The binder covers a mixed surface on the flagellar assembly factor FliW from Eubacteriales: a hydrophobic patch on the strands, a neighboring helix and loop with an exposed tyrosine, and a rim of lysines and glutamates. It is an 89-residue minibinder that lays its fourth helix across this surface, with helices 1 and 2 reaching the edges. All structures and binding changes here come from computation rather than experiment.

Target sequence: MLTQTRFFGEVDIEEEKILTFDNGIMGFEDMKRWTIIYDIDKGSDGPISWFQSLDLAELALPVISPYSVTAKYEPIVEDELLKPLGEFKDEELVTLLTITIPSEDPSKTTANFKAPLLINPNNRKGIQIIVNNEDYPIKFSIYDSVQKMKAEQGK

Starting binder: MMMYEFFIEINKELLKKRFGMEDEKAERLAKLMAKYYRKKLTEEEAKELEEILDEEFPDEESLKEAFDTFQYALYLGHKAYIHDVFNKN

Folding the sequences together gives this model.
Amino acid sequence: MLTQTRFFGEVDIEEEKILTFDNGIMGFEDMKRWTIIYDIDKGSDGPISWFQSLDLAELALPVISPYSVTAKYEPIVEDELLKPLGEFKDEELVTLLTITIPSEDPSKTTANFKAPLLINPNNRKGIQIIVNNEDYPIKFSIYDSVQKMKAEQGK
Amino acid sequence: MMMYEFFIEINKELLKKRFGMEDEKAERLAKLMAKYYRKKLTEEEAKELEEILDEEFPDEESLKEAFDTFQYALYLGHKAYIHDVFNKN
Repeated sequence: MLTQTRFFGEVDIEEEKILTFDNGIMGFEDMKRWTIIYDIDKGSDGPISWFQSLDLAELALPVISPYSVTAKYEPIVEDELLKPLGEFKDEELVTLLTITIPSEDPSKTTANFKAPLLINPNNRKGIQIIVNNEDYPIKFSIYDSVQKMKAEQGK
Repeated sequence: MMMYEFFIEINKELLKKRFGMEDEKAERLAKLMAKYYRKKLTEEEAKELEEILDEEFPDEESLKEAFDTFQYALYLGHKAYIHDVFNKN
């Protein structure tokens, strides 16, 4: 389907690439349909992808793989909270973290470790939940980790 | 294929490219690291992993470079998995 986006213009989104967040995400509970726009699709190899709302063209959130920051992202989540995702094997679950990039100082970029996006690829349903890990903050500093990952690509 | 299958293949090739590791040992180390991150190492496998790391990466700097490579392989494997499950036709 053809969809307007503020930052990427008109894009043709295949039905199978639509992600359904029945409860939206925190702060955007009405935004239920999303897609991922990858840096590689824009001709860039960066670690940042875009979580684009299909319900609001102006809304796209930068996201990253937790493995850009740590080899061990191990969220503690009550199984009851995962029921809306339907059936999946634990290793099938896709985890993405939203990030905040301050325009005045990008070196203060943070990732939300406390409220990851969890996506079941079998049915393309997603949810944002709050994890029970005491050491997973809403603002986890990631700038050095991202720069290190970019340097790994150069090797 | 599952995320860790992408990780194993990518890690094996990076280990060969970056550290000159022999193909069979790189494959074995990549498989053990996948089990390590999955928390599925047996006691014997954990001992084998430690022995390979001690042999191939005997100093603090080389071991750090190995673990940086493992994390990079996890990152690339995760990207490959996400692309495979959401963007393949």

Substitutions are always in the binder, and each design is compared with the parent, meaning the best design up to that point.

## Design 1: positions 39 and 68

With Lys39→Ala/Asp68→Asn, predicted binding is much weaker. In the parent, binder Lys39 forms a salt bridge with target Glu74, and binder Asp68 forms another with target Lys148. Ala39 has no stable contact, while Asn68 keeps only a hydrogen bond to the lysine. Losing two charge pairs probably explains the drop, which a new one between binder Glu65 and target Lys155 does not offset.

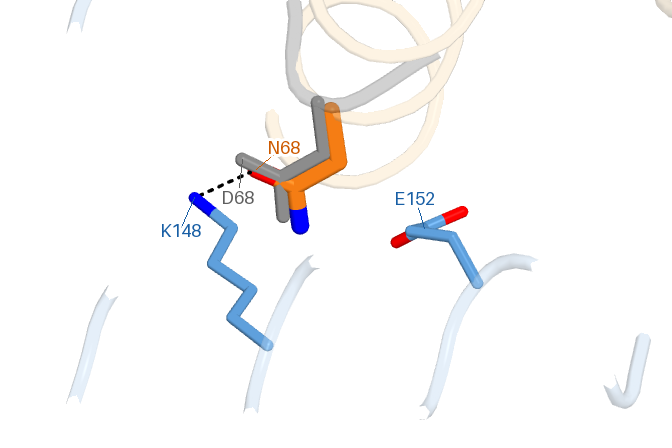
Asp68→Asn beside target Lys148 and Glu152, with the old side chain gray, the new one orange and target residues blue. Only one of the repeated predictions is pictured each time, with dashes for its possible hydrogen bonds; a bond that most other predictions lack is treated as absent in the text.

## Design 2: positions 17, 18 and 39

Lys17→Trp/Arg18→His/Lys39→Asn is predicted to be neutral. Binder Lys17 only grazes the target, and tryptophan finds no lasting contact. His18 gives up the arginine's salt bridge and backbone hydrogen bond to target Glu152, but also removes a positive charge near target Lys155, so the effects may cancel. Asn39 still reaches target Glu74 through a hydrogen bond, suggesting that a charge is not essential there.

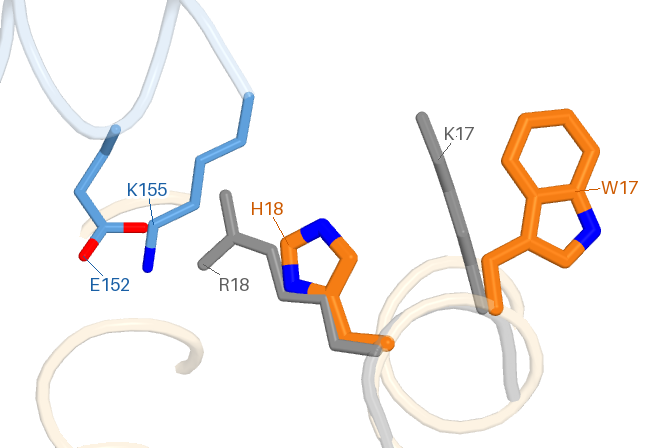
Arg18→His and Lys17→Trp with target Glu152 and Lys155.

## Design 3: positions 72 and 74

Tyr72→Asp/Leu74→Arg is predicted to bind far more weakly, and the complex can no longer be modelled with confidence. In the parent, binder Tyr72 lies against target Glu152 and Gln153, and binder Leu74 against target Tyr67 and Ala71. Aspartate would bring negative charge close to a glutamate, and arginine would put a charge into a nonpolar contact. Either could be responsible.

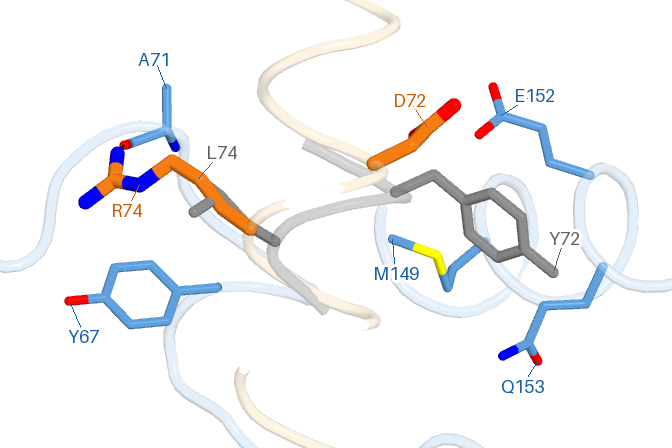
Leu74→Arg and Tyr72→Asp with target Tyr67, Ala71, Met149, Glu152 and Gln153.

## Design 4: positions 64 and 85

Lys64→Arg/Val85→Met is computed to be unfavorable. Binder Lys64 sits near the like-charged target Lys148, whereas arginine makes no consistent contact. Met85 still touches target Pro121, but the backbone hydrogen bond that valine makes to target Arg124 is gone. A longer side chain may seat this end of helix 4 less well.

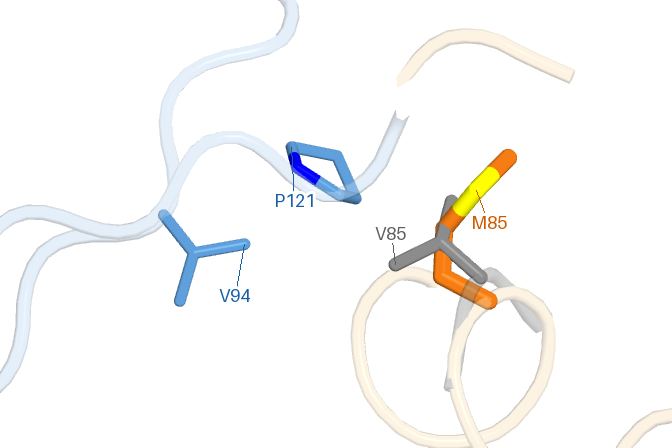
Val85→Met with target Val94 and Pro121.

## Design 5: positions 39 and 82

Predicted binding is much weaker for Lys39→Ile/Ile82→Asp. Ile39 cannot pair with target Glu74. Binder Ile82 rests on target Tyr38 and Val94, and aspartate keeps only the valine contact, placing a carboxylate on a hydrophobic patch where shedding water is likely costly. Binder Met3 and Tyr36 also lose their contacts, although new hydrogen bonds to the target backbone appear elsewhere.

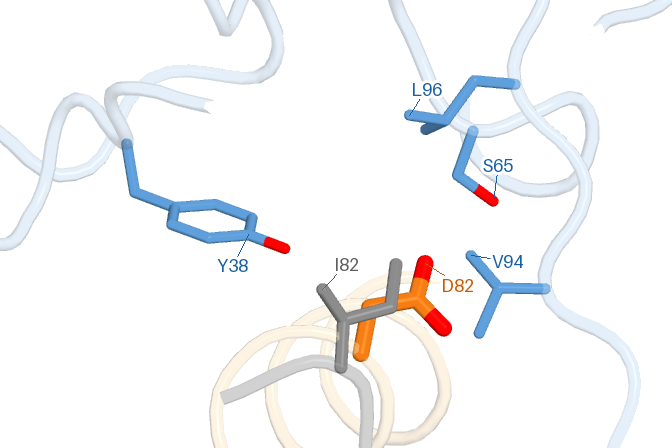
Ile82→Asp with target Tyr38, Ser65, Val94 and Leu96.

## Design 6: positions 72, 82 and 85

Tyr72→Phe/Ile82→Phe/Val85→Leu is predicted to be strongly deleterious. Phe72 keeps the tyrosine's contacts. Phe82 leaves target Tyr38 and reaches target Ile36 and Leu96 as well as Val94. Leu85, like methionine before it, touches target Pro121 but loses the hydrogen bond to target Arg124. The whole binder shifts, suggesting that the added bulk at 82 and 85 does not fit the original arrangement.

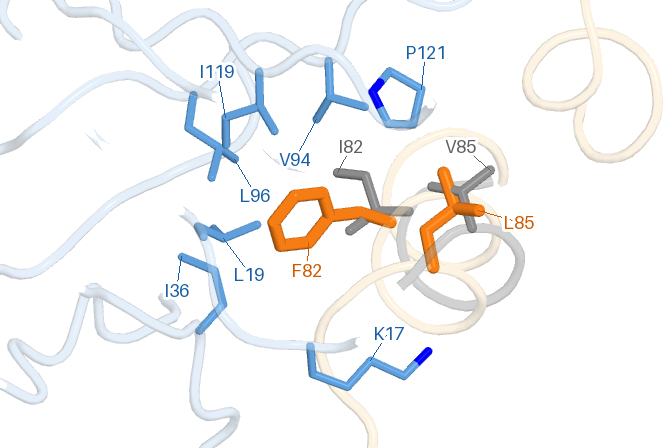
Ile82→Phe and Val85→Leu with target Lys17, Leu19, Ile36, Val94, Leu96, Ile119 and Pro121.

## Design 7: positions 74 and 82

Leu74→Phe/Ile82→Val is computed to be highly unfavorable. Both residues keep their partners: target Tyr67 and Ala71 for Phe74, and target Tyr38 and Val94 for Val82. Farther away, binder Met3 loses target Tyr67, and binder Arg38 no longer packs against target Glu91. These changes hardly explain so large a drop, though a bulkier residue at one site and a smaller one at the other may spoil the fit.

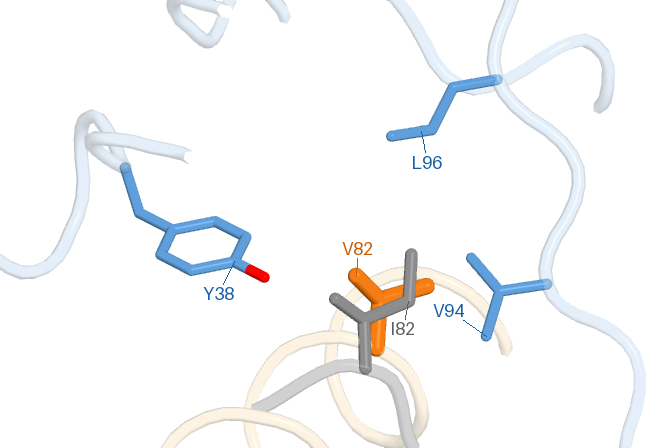
Ile82→Val with target Tyr38, Val94 and Leu96.

## Design 8: positions 3 and 17

Met3→Phe/Lys17→Gln is predicted to bind more tightly and becomes the parent. The partners in helix 1 stay the same: Phe3 lies against target Tyr67, and Gln17 just brushes target Lys155. A rigid aromatic ring may suit the tyrosine better than flexible methionine, and glutamine removes a positive charge near a lysine. Their contributions cannot be separated here.

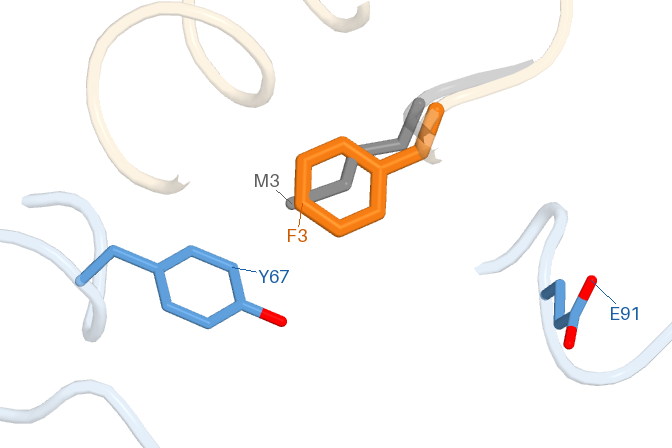
Met3→Phe with target Tyr67 and Glu91.

## Design 9: positions 77, 83 and 87

With Gly77→Ala/His83→Trp/Asn87→Leu, predicted binding is stronger, and all three substitutions are carried forward. Ala77 makes no regular target contact, but alanine generally stabilizes a helix relative to glycine. Trp83, like the histidine, only skims target Tyr38.

The clearest change is at 87. Asparagine touches and hydrogen bonds to target Lys17, while leucine holds that lysine through its backbone and packs against target Ile36 and Tyr38. Binder Phe86 gives up target Ile36, and the backbone of binder Lys79 gains a hydrogen bond to target Tyr38. Better hydrophobic coverage and a steadier helix are both plausible causes.

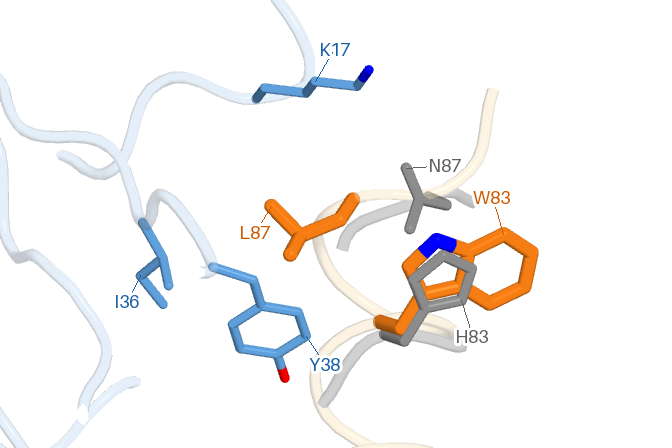
Asn87→Leu and His83→Trp with target Lys17, Ile36 and Tyr38.

## Design 10: positions 79 and 81

Lys79→Ile/Tyr81→Asn is predicted to be severely deleterious, leaving no reliable model of the complex. Binder Lys79 contacts target Tyr38 through its backbone, which isoleucine could in principle also do. Binder Tyr81 packs against target Glu92 and Val94 and hydrogen bonds to the glutamate's backbone. Asparagine is probably too short for both jobs, making it the likelier cause.

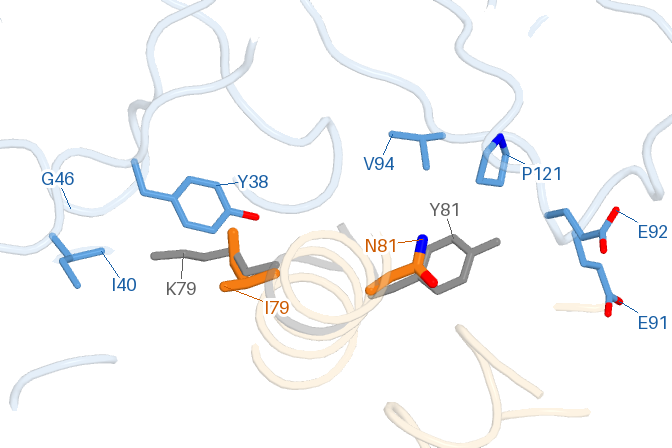
Lys79→Ile and Tyr81→Asn laid onto the parent's pose, with target Tyr38, Gly46, Glu92 and Val94 among the residues drawn.

## Design 11: positions 6 and 72

Phe6→Tyr/Tyr72→Phe leaves predicted binding essentially unchanged, so the parent stays. Binder position 6 has no persistent target contact with either residue. Phe72 covers target Met149, Glu152 and Gln153 just as tyrosine does, so the hydroxyl appears dispensable. This also points toward positions 82 and 85 as the trouble in design 6.

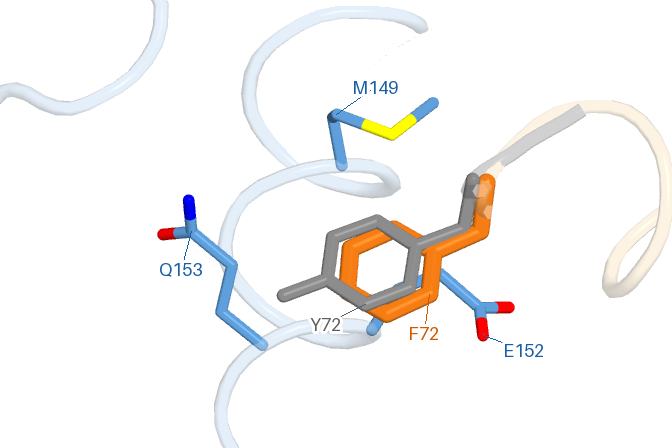
Tyr72→Phe with target Met149, Glu152 and Gln153.

## Design 12: positions 38 and 75

Arg38→Tyr/Tyr75→Asn is predicted to bind more weakly. The new binder Tyr38 still touches target Glu91 but cannot form the arginine's salt bridge. In the parent, binder Tyr75 spans target Pro47, Tyr67, Ser68 and Met149 and hydrogen bonds to the backbone of target Gly46. Asparagine gains hydrogen bonds to target Ser68 but falls short of the glycine and proline. The new bonds apparently do not repay the combined losses.

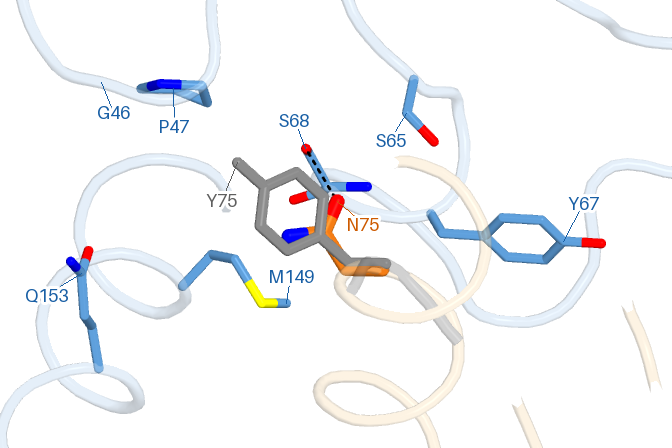
Tyr75→Asn with target Gly46, Pro47, Ser65, Tyr67, Ser68, Met149 and Gln153.

## Design 13: positions 18 and 75

Arg18→Glu/Tyr75→Val is computed to be unfavorable. Glu18 stays against target Lys155 but loses both of the arginine's bonds to target Glu152. Val75 keeps target Tyr67, Ser68 and Met149, yet like asparagine it misses target Gly46 and Pro47. Since design 2 tolerates losing the same arginine bonds, the missing ring is a reasonable suspect, although a negative charge near target Glu152 could also hurt.

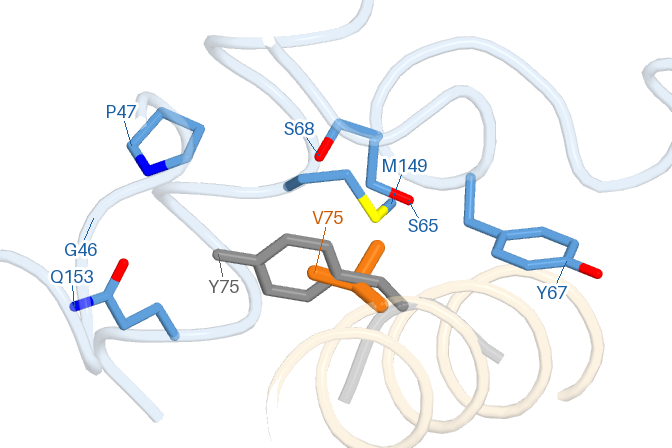
Tyr75→Val with target Gly46, Pro47, Ser65, Tyr67, Ser68, Met149 and Gln153.

## Design 14: positions 71 and 74

For Gln71→Met/Leu74→Met, predicted binding is far weaker and the binder's placement becomes uncertain. Binder Gln71 hydrogen bonds to the backbone of target Tyr67 while fitting against target Thr70, Ala71 and Met149. Methionine is similar in size but cannot donate that bond. At 74 it remains nonpolar but lacks leucine's branched shape, which may matter against target Tyr67 and Ala71.

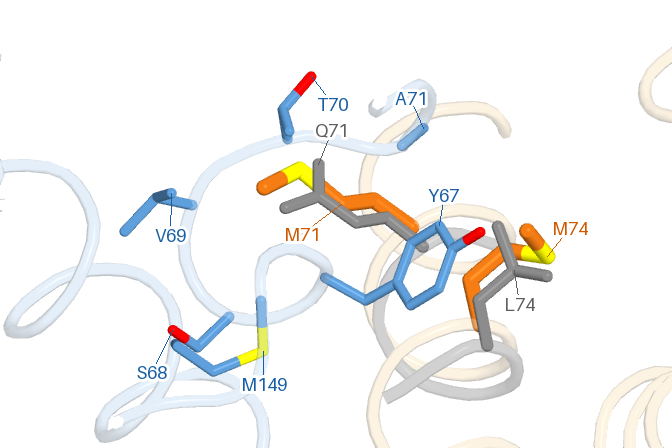
Gln71→Met and Leu74→Met with target Tyr67, Ser68, Val69, Thr70, Ala71 and Met149.

## Design 15: positions 75 and 81

Tyr75→Gln/Tyr81→Lys is predicted to be strongly deleterious, with no trustworthy binding arrangement. It removes two rings that each combine packing with a hydrogen bond to the target backbone, at Gly46 and Glu92 respectively. Designs 12 and 13 remain docked without binder Tyr75, whereas neither design lacking binder Tyr81 docks confidently. That hints at a larger role for Tyr81, though it is never changed alone.

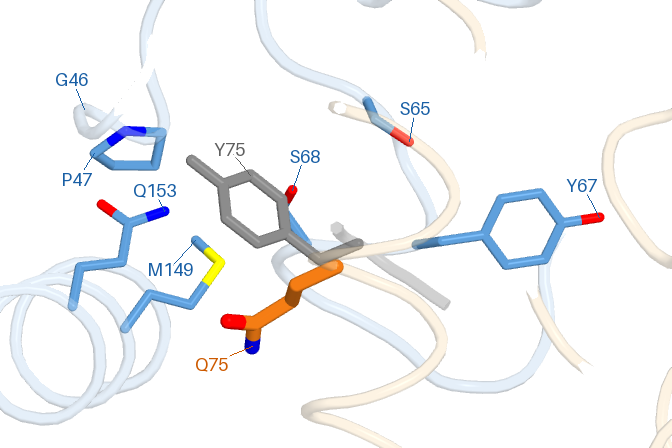
Tyr75→Gln with target Gly46, Pro47, Ser65, Tyr67, Ser68, Met149 and Gln153.

## The resulting binder

The best overall is design 9, which carries Met3→Phe/Lys17→Gln/Gly77→Ala/His83→Trp/Asn87→Leu. It is predicted to bind much more tightly than the starting binder, with a confidently modelled interface.

Final binder: MMFYEFFIEINKELLKQRFGMEDEKAERLAKLMAKYYRKKLTEEEAKELEEILDEEFPDEESLKEAFDTFQYALYLAHKAYIWDVFLKN

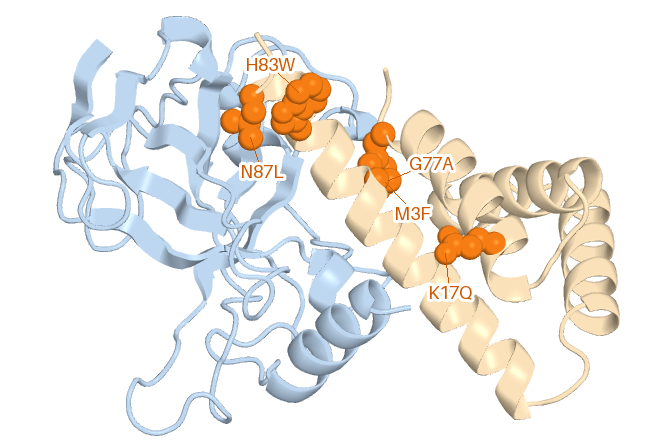
The final complex, with the target pale blue, the binder pale orange and the side chains that differ from the start as orange spheres.

## What FliW wants from a binder

Because substitutions come in groups, individual preferences are inferences. The predictions favor an interface carried by binder helix 4, with glutamine at 71 and tyrosines at 75 and 81 combining close packing with hydrogen bonds to the target backbone. Position 72 accepts either tyrosine or phenylalanine. Shape appears to matter at the nonpolar sites, with Leu74, Ile82 and Val85 preferred, and binder Phe86, never varied, covers target Leu19, Val94, Ile119 and Pro121.

At the edges, the favored design places Phe3 against target Tyr67 and Leu87 against target Ile36 and Tyr38, alongside Gln17, Ala77 and Trp83. It also keeps binder Asp68 paired with target Lys148, binder Arg38 with target Glu91, and a polar residue at 39 facing target Glu74.

The predictions argue against charges at binder positions 72, 74 or 82, replacing the rings at 75 and 81, and enlarging 82 or 85. Even conservative swaps along this face of helix 4 can come with large losses in predicted binding.